# Reading a nanobody's interface with a DUF4920 domain, one substitution at a time

Which surface of the target does the binder cover? The target is a DUF4920 domain-containing protein from Bdellovibrio, and the binder is a nanobody of 121 residues. Every structure and every binding effect described here is computed, not measured.

Target sequence: MKKMIFVLVTVFSMSAFADKNFGAGAKFADAVPMSKIMKNPESYVGKEVTVSGVIVDVCEKRGCWMQLTSDYQNEKVRIKVNDGEIVFPLESRGKKAAAKGEFKKINLSLEQTKNYLQHIAEENKKPFDPASVKEAMVVYQVQATGAVIQGN

Starting binder sequence: QVQLVETGGGSVQAGDSLTLSCAASERISSLYAMGWYRQVPGKEREPVAALNWRSGDTNYADSVEGRFTISRDNAKNTMYLRMSSLKPEDTAVYYCAALRMVGGFLFLRYWGQGTQVTVSS

Predicted complex (target, then binder):
């Protein structure tokens, strides 16, 4: 007696269950891991990339940036918007997102460096003395033209 | 504090070779990359070669690819730039740089004082 085997192909899609696009949008399938980028980040500077991760922080003032988890040493990548036209929802923390935009190397001013380090210290609940910062630093980040935030 | 010291600069003729060295005064914690930049008077400092510390991957400016080789001696905290087939256009002050990752893809950059390379035609 031959038993017919039905292969049930479950299509697990990142369906439109309240997935929300921002600006030009983005696709999770286009995402490149930060570990690949960080092998030679200079080759990506000035080029469009898509990155993805879990939202761990959002700019409280204007929603003009978010931070995503990454696979590179568990560091968080900052996603900034062009001209403030994208507003990331404050309640999106904990959701998966992808962001598309220019990979940038930014030479921070000394004051911008102090502000960046203050923010990191606050996230980690550690004291920070701005006077301890003697030199300007460099940051890699994505200047986004589009994003997608996954729905529940 | 960490100091980067370049040596090996000088005056040479077109077609000659020269090797630059960059020594760090102490081991740099969380060292991400080291590299060479150069500057011609009146222009901004431009990247020449870089070495990713963890992966060993190298990157070169188009103008020097195939002629320059970056390498390291991890035990001596030293990086090298072997420059061959030198051209008058390679005349510049060469700066060693190191990048230490602080967090969040934020990097502290250390600079050397620079060493002059002059290539006569």
């Amino acid at each position: 007696m031959k038993k017919m085997i039905f292969v049930l192909v479950t299509v697990f899609s990142m369906s439109a269950f309240a997935d929300k696009n921002f600006g030009a949008g983005a696709k999770f399938a286009d995402a490149v891991p930060m570990s690949k980028i960080m092998k030679n980040p200079e080759s990506y500077v000035g080029k469009e990339v898509t990155v993805s991760g879990v939202i761990v922080d959002v700019c409280e003032k204007r929603g003009c940036w978010m931070q995503l988890t990454s696979d590179y040493q568990n560091e968080k990548v900052r996603i900034k918007v062009n001209d403030g036209e994208i507003v990331f929802p404050l309640e999106s923390r904990g959701k998966k997102a992808a962001a598309k935009g220019e990979f940038k190397k930014i030479n921070l001013s000394l004051e911008q460096t102090k502000n960046y380090l203050q923010h990191i210290a606050e996230e980690n609940k550690k004291p920070f003395d701005p006077a301890s910062v003697k030199e300007a630093m460099v940051v890699y980040q994505v200047q986004a033209t589009g994003a997608v935030i996954q729905g529940n | 504090q960490v100091q980067l010291v370049e040596t090996g600069g000088g005056s040479v003729q077109a077609g000659d070779s020269l090797t630059l060295s960059c020594a760090a005064s102490e081991r740099i914690s969380s060292l991400y990359a080291m590299g060479w930049y150069r500057q011609v008077p009146g222009k901004e400092r431009e990247p020449v070669a870089a070495l990713n510390w963890r992966s060993g991957d190298t990157n070169y400016a188009d103008s020097v690819e195939g002629r320059f080789t970056i390498s390291r001696d991890n035990a001596k905290n030293t990086m090298y730039l072997r420059m061959s087939s030198l051209k008058p256009e390679d005349t510049a002050v060469y700066y060693c740089a190191a990048l230490r990752m602080v967090g969040g893809f934020l990097f502290l950059r250390y600079w050397g004082q620079g060493t002059q390379v002059t290539v006569s035609s």

Residues are numbered sequentially along each chain. The covered surface centres on the target's edge strand M137–Y140, flanked by the helical residues M34, M38 and Y116 and by a polar rim at Y72, Q73 and E75. The binder's CDR3 lies along that strand, with F105 and F107 pairing backbone to backbone with the target's Y140 and V138. Its CDR1 and CDR2 reach the turn around M38, K39 and N40, where Y32 and N52 hydrogen-bond to the target's backbone.

## Trial 1: M101H

What consequence does M101H have for the binding of the binder to the target? Binding is predicted to become weaker, so the parent sequence stays as it is. M101, in CDR3, rests against the target's Y72 and E75; the model offers no reliable placement for H101. Histidine is usually neutral near physiological pH, so it may give up methionine's greasy contact without gaining a dependable charge beside E75.

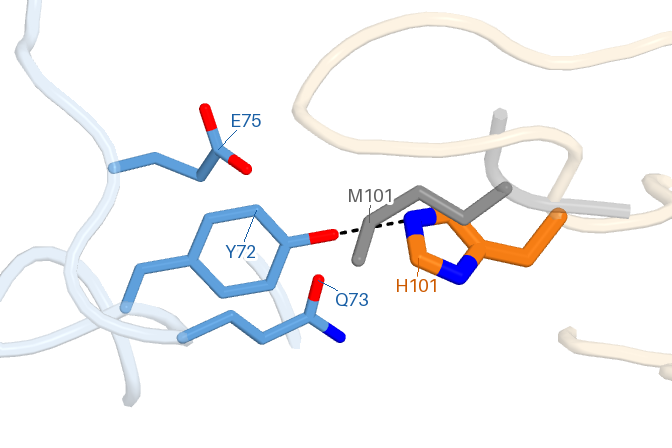
M101H near the target's Y72, Q73 and E75, with the old side chain in gray, the new one in orange and the target's residues in blue. The close-ups each come from a single predicted structure, whose polar contacts are dashed; the description keeps to bonds found in a majority of the models.

## Trial 2: R54E + L106Y + L108F

Could you please describe how the R54E + L106Y + L108F variant fares against the target compared with the parent sequence? It is predicted to fare better, and it becomes the new parent sequence. In CDR2, R54 has no lasting contact, while E54 hydrogen-bonds to the target's Y72. In CDR3, Y106 keeps L106's contacts with Y116, M137 and V139, and F108 adds L117 and E135 to M137. The larger aromatic rings probably cover more of this greasy surface, though the three substitutions cannot be credited separately.

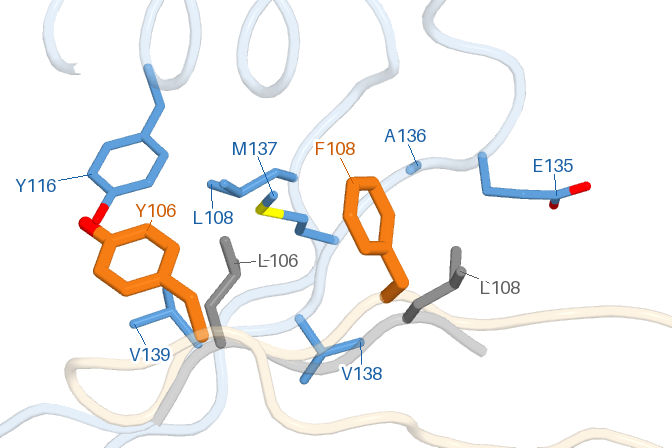
L106Y and L108F beside the target's L108, Y116, E135, A136, M137, V138 and V139.

## Trial 3: Y106K

Does Y106K make this binder a weaker binder of the target? Yes, far weaker by prediction, and the substitution is dropped. Y106 lies against the target's L108, Y116, M137 and V139, whereas K106 cannot be placed with confidence. A likely reason is that lysine brings a charge, and no ring, to a mostly hydrophobic patch.

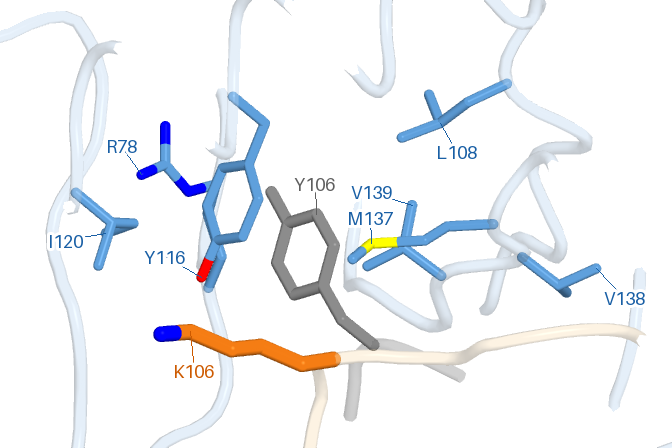
Y106K laid onto the earlier design's pose, near the target's R78, L108, Y116, I120, M137, V138 and V139.

## Trial 4: Y32D

Predict the outcome of Y32D on complex formation with the target. Complex formation is predicted to be disfavoured, and the parent sequence keeps its tyrosine. In CDR1, Y32 hydrogen-bonds to the backbone of the target's M38 and covers M38 and P41; D32 has no lasting contact. A few CDR3 contacts appear, but the binder's R109 loses its hydrogen bond to N107. Aspartate is small and charged, so it probably cannot replace the ring's cover.

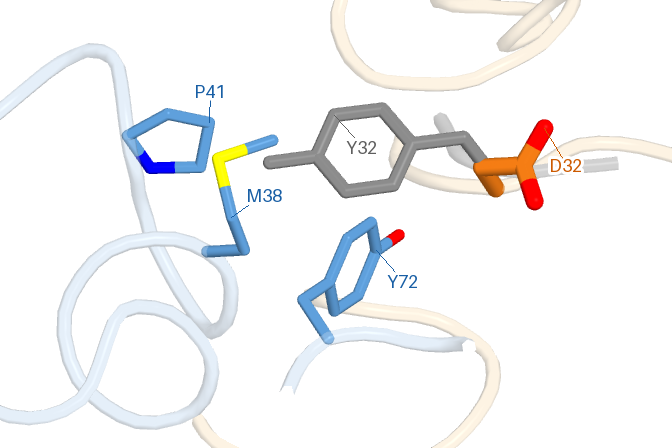
Y32D near the target's M38, P41 and Y72.

## Trial 5: F108L

How does F108L change affinity for the target? It probably leaves it about unchanged, and F108 stays in the parent sequence. In CDR3, F108 touches the target's L117, E135 and M137; L108 keeps L117 and M137 but not E135. R109 loses its bonds to N107 and A136, while E54, S55 and V102 gain contacts. Leucine is still hydrophobic, which may be enough at this spot.

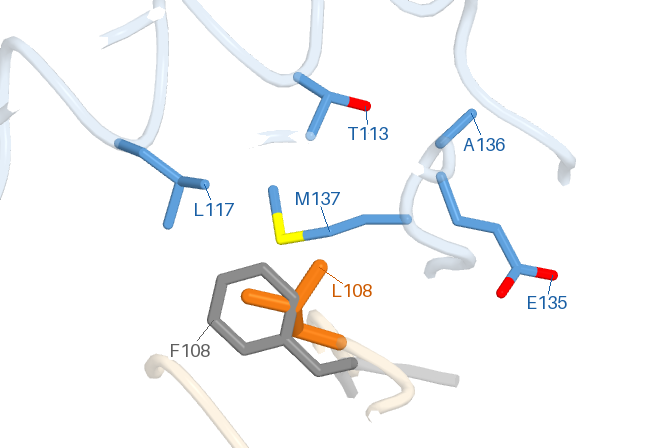
F108L near the target's T113, L117, E135, A136 and M137.

## Trial 6: D57H + F105Y + R109E

If you can, please tell me: with the D57H + F105Y + R109E variant, does the binder become less sticky toward the target? Yes, much less sticky by prediction, and nothing is carried forward. F105 fills a greasy area between the target's M34, M38, V77 and Y140. R109 hydrogen-bonds to N107 and pairs with A136 through its backbone, and D57 only grazes K39. None of the replacements has a dependable position. Tyrosine's added hydroxyl may be unwelcome in so hydrophobic a place, but the trial does not isolate it.

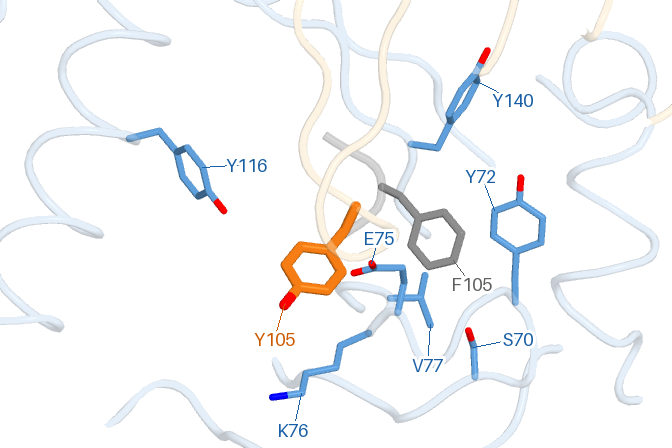
F105Y laid onto the earlier design's pose, near the target's S70, Y72, E75, K76, V77, Y116 and Y140.

## Trial 7: F107L

What consequence does F107L have for the binding of the binder to the target? Binding is predicted to become far weaker, and the parent sequence is kept. F107, in CDR3, covers the target's M38 and Y140 while its backbone pairs with V138; L107 has no trustworthy pose. Since this is a single substitution, the loss belongs to it. Leucine is hydrophobic too, so the missing aromatic ring is the likelier cause.

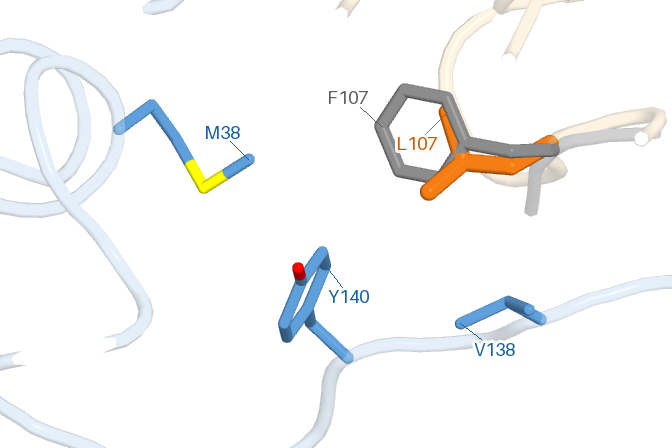
F107L laid onto the earlier design's pose, near the target's M38, V138 and Y140.

## Trial 8: D57W + F107H + R109K

Could you please describe how the D57W + F107H + R109K variant fares against the target compared with the parent sequence? It is predicted to fare far worse and is set aside. The parent's F107 sits on M38 and Y140, R109 bonds to N107 and A136, and D57 has only a slight touch on K39. The model settles none of the new side chains. Histidine is more polar than phenylalanine and may suit the M38–Y140 patch poorly, though the blame could be shared.

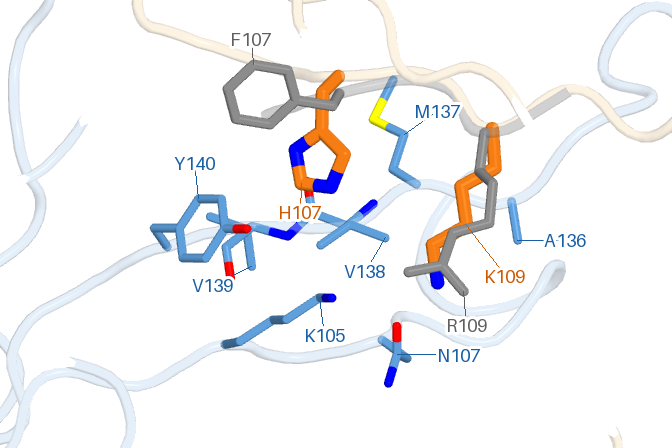
F107H and R109K laid onto the earlier design's pose, near the target's K105, N107, A136, M137, V138, V139 and Y140.

## Trial 9: G103E + Y106V + F108L

Does G103E + Y106V + F108L make this binder a weaker binder of the target? Yes, far weaker by prediction, so the parent sequence stands. All three positions are in CDR3: G103 scarcely reaches E75, Y106 covers Y116, M137 and V139, and F108 covers L117, E135 and M137. No replacement is placed reliably. F108L alone was about neutral, so suspicion falls on the other two; a glutamate near the target's E75 would risk repulsion.

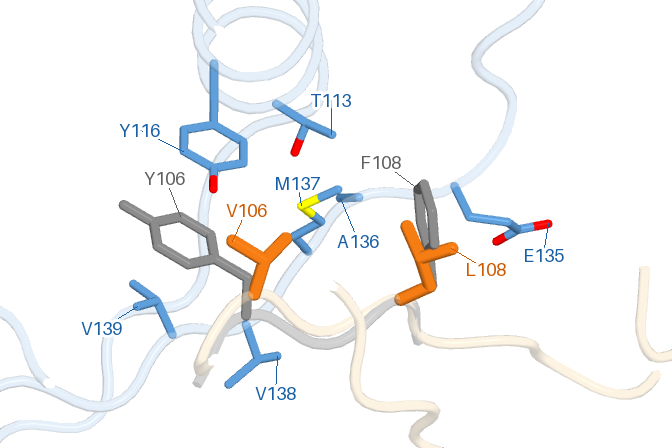
Y106V and F108L laid onto the earlier design's pose, near the target's T113, Y116, E135, A136, M137, V138 and V139.

## Trial 10: N52E + M101T + Y110N

Predict the outcome of N52E + M101T + Y110N on complex formation with the target. Complex formation is predicted to be strongly disfavoured, and the parent sequence is unchanged. In CDR2, N52 hydrogen-bonds to the backbone of M38; in CDR3, M101 touches Y72 and E75, and Y110 touches E135. The new side chains all lack a confident position. Glutamate is longer than asparagine and charged, which may upset the bond at M38, but the three effects remain tangled.

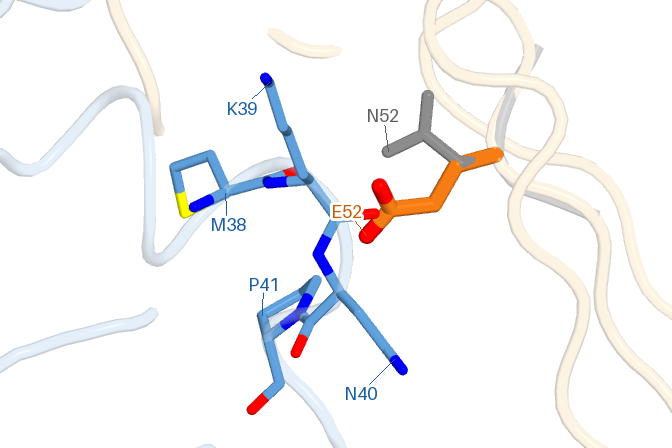
N52E laid onto the earlier design's pose, near the target's M38, K39, N40 and P41.

## Trial 11: F105L

How does F105L change affinity for the target? It probably raises it, and L105 enters the parent sequence. F105 touches the target's M34, M38, Y72, E75, K76, V77 and Y140. L105 keeps M38, Y72, V77 and Y140, along with the backbone pairing to Y140. Fewer contacts do not explain a gain; perhaps the smaller side chain simply fits this hydrophobic spot more comfortably.

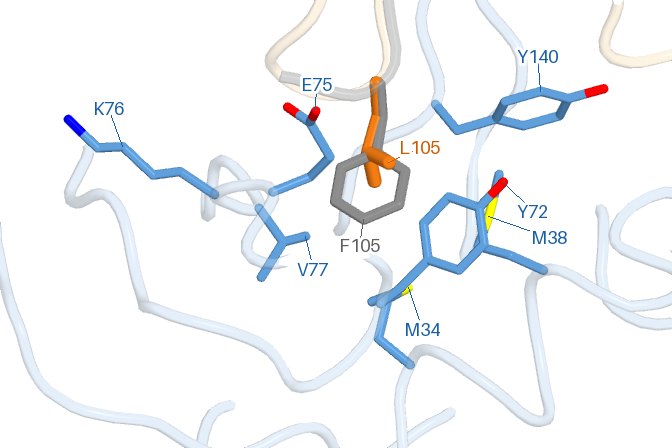
F105L near the target's M34, M38, Y72, E75, K76, V77 and Y140.

## Trial 12: Y106W

If you can, please tell me: with the Y106W variant, does the binder become less sticky toward the target? Yes, far less sticky by prediction, and Y106 remains. Tyrosine here lies against the target's L108, Y116, M137 and V139, while W106 finds no dependable pose. Tryptophan is aromatic but bulkier, so lack of room is a plausible cause.

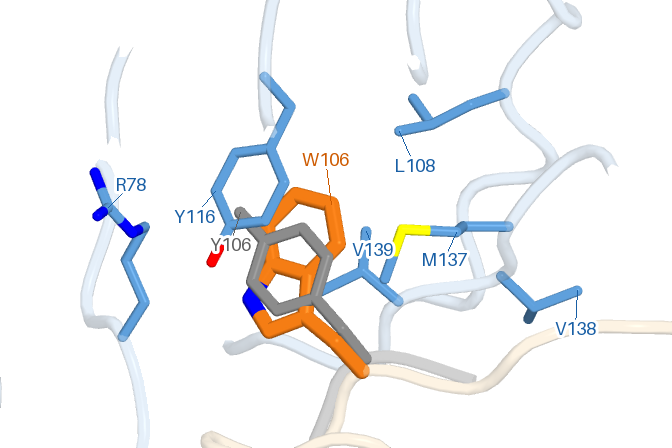
Y106W near the target's R78, L108, Y116, M137, V138 and V139.

## Trial 13: Y32S + N52S + D57N

What consequence does Y32S + N52S + D57N have for the binding of the binder to the target? Binding is predicted to become far weaker, and the parent sequence is retained. Y32 and N52 both hydrogen-bond to the target's backbone around M38 and K39; S32 and S52 make no lasting contact. N57 merely trades N40 for K39. Serine is probably too short to replace either side chain, although the trial cannot divide the loss between them.

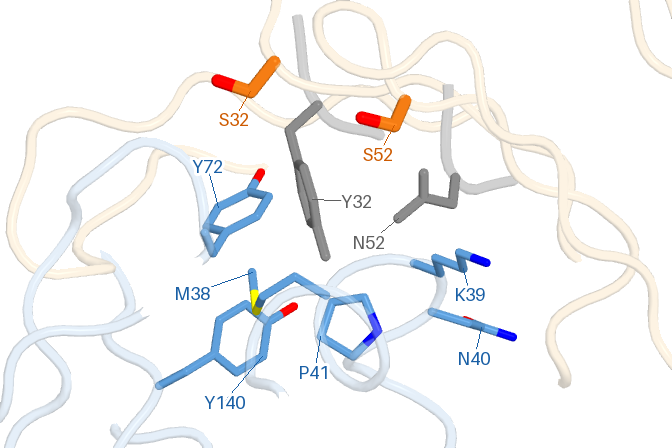
Y32S and N52S near the target's M38, K39, N40, P41, Y72 and Y140.

## Trial 14: N59M + L105D + Y106R

Could you please describe how the N59M + L105D + Y106R variant fares against the target compared with the parent sequence? It is predicted to fare far worse, and none of it is kept. N59 lightly touches N40, E42 and S43, L105 covers M38, V77 and Y140, and Y106 covers Y116, M137 and V139. The replacements have no reliable placement. Putting charges at both 105 and 106, against hydrophobic surface, is a probable though unseparated cause.

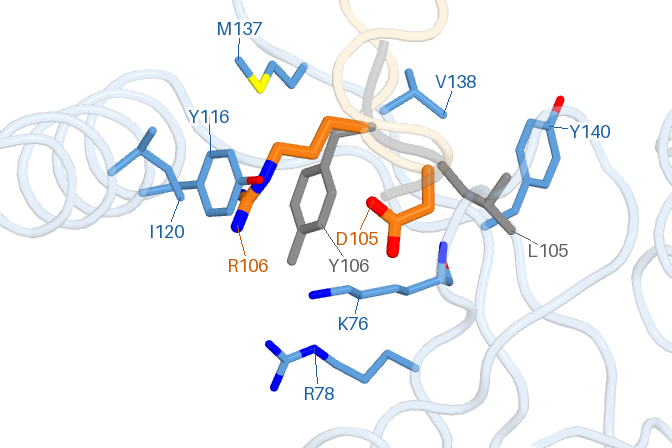
L105D and Y106R laid onto the earlier design's pose, near the target's K76, R78, Y116, I120, M137, V138 and Y140.

## Trial 15: S55L + L105D + Y106L

Does S55L + L105D + Y106L make this binder a weaker binder of the target? Yes, far weaker by prediction, and the parent sequence holds. S55, in CDR2, hydrogen-bonds to the backbone of K39, a bond leucine's side chain cannot make. L105 and Y106 cover the hydrophobic strand and its neighbours. No new side chain settles confidently, and the contributions cannot be told apart.

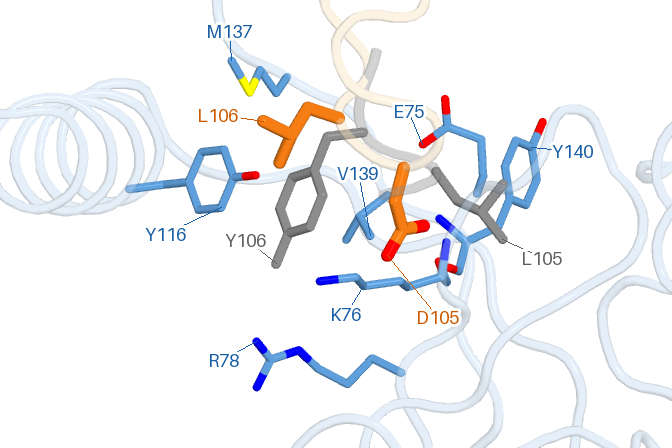
L105D and Y106L laid onto the earlier design's pose, near the target's E75, K76, R78, Y116, M137, V139 and Y140.

## Trial 16: N52D + L99W + R109S

Predict the outcome of N52D + L99W + R109S on complex formation with the target. Complex formation is predicted to be strongly disfavoured, so the parent sequence continues. N52 bonds to the backbone of M38 and K39, L99 touches V138, and R109 bonds to N107 despite sitting near the like-charged K105. None of the substitutes is placed with confidence. Serine is much shorter than arginine and probably cannot reach as far, but it is only one of three suspects.

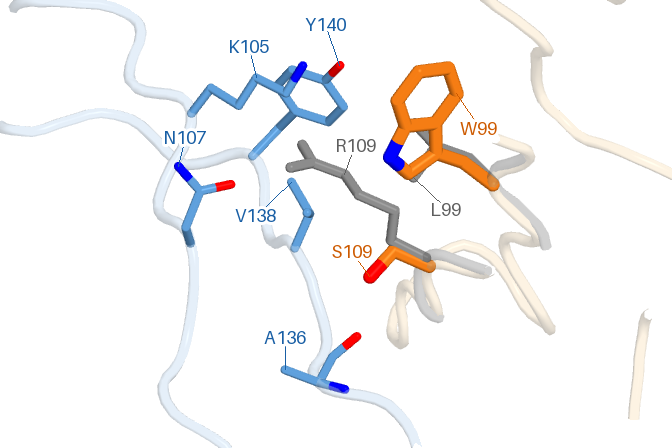
L99W and R109S laid onto the earlier design's pose, near the target's K105, N107, A136, V138 and Y140.

## Trial 17: M101R

How does M101R change affinity for the target? It probably raises it, and R101 joins the parent sequence. M101 touches only E75 in this parent; R101 forms a salt bridge with E75 and also contacts Y72 and Q73. E54 loses a hydrogen bond to Q73. Opposite charges meeting at E75 are the likely source of the gain.

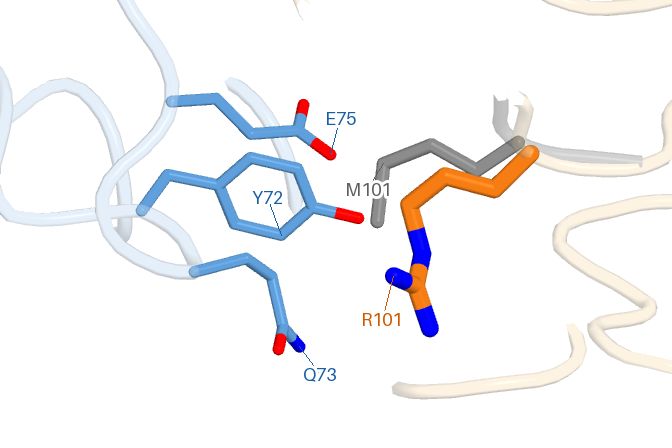
M101R near the target's Y72, Q73 and E75.

## Trial 18: W53L + R101K + Y106H

If you can, please tell me: with the W53L + R101K + Y106H variant, does the binder become less sticky toward the target? No, it is predicted to become stickier, and all three substitutions are carried forward. Position 53 has no lasting contact before or after. K101 keeps the salt bridge with E75 and hydrogen-bonds to Y72 and Q73. H106 keeps Y116, M137 and V139 in reach and adds a hydrogen bond to Y116. Histidine is a smaller ring that is still polar, which may suit this spot, but the gain cannot be assigned to one substitution.

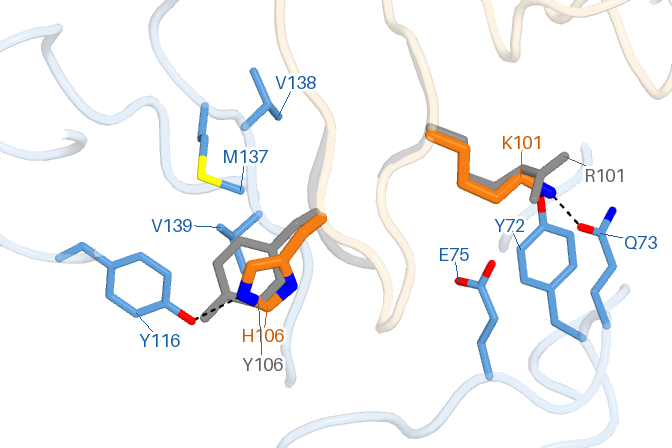
R101K and Y106H near the target's Y72, Q73, E75, Y116, M137, V138 and V139.

## The best design overall

Which design comes out ahead? It is the product of trial 18, predicted to bind far better than the starting design. It carries W53L, R54E, M101K, F105L, L106H and L108F.

Final binder sequence: QVQLVETGGGSVQAGDSLTLSCAASERISSLYAMGWYRQVPGKEREPVAALNLESGDTNYADSVEGRFTISRDNAKNTMYLRMSSLKPEDTAVYYCAALRKVGGLHFFRYWGQGTQVTVSS

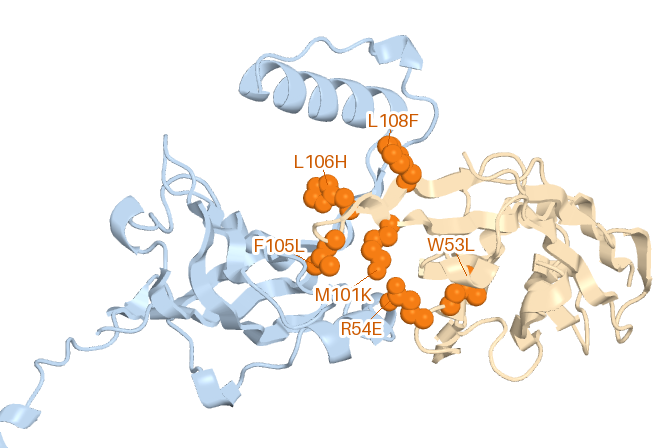
The whole final complex, with the target in pale blue, the binder in pale orange and the side chains that differ from the start as orange spheres.

## What this target wants from a binder

Which positions carry the interface? The predictions favor a CDR3 that runs along the target's M137–Y140 strand. Position 107 wants phenylalanine: leucine alone is costly there, and histidine fails in company. Position 105 wants a hydrophobic side chain, with leucine preferred to phenylalanine; tyrosine and aspartate appear only in failed combinations. Position 106 favors a ring of modest size with a polar group, tyrosine or histidine, while lysine and tryptophan each fail alone. Position 108 accepts phenylalanine or leucine.

What suits the polar rim? At 101, a positive charge facing the target's E75 is favored, as arginine or lysine; histidine is no substitute. E54 may help through Y72 and Q73, though it was never tested alone.

What holds the turn around M38 and K39? Y32 is worth keeping, since aspartate weakens binding by itself. N52, S55 and R109 are best left alone too, but more tentatively, because every change there came with others.

What should be avoided? Chiefly, charge against the hydrophobic strand, excess bulk at 106, and the loss of the ring at 107.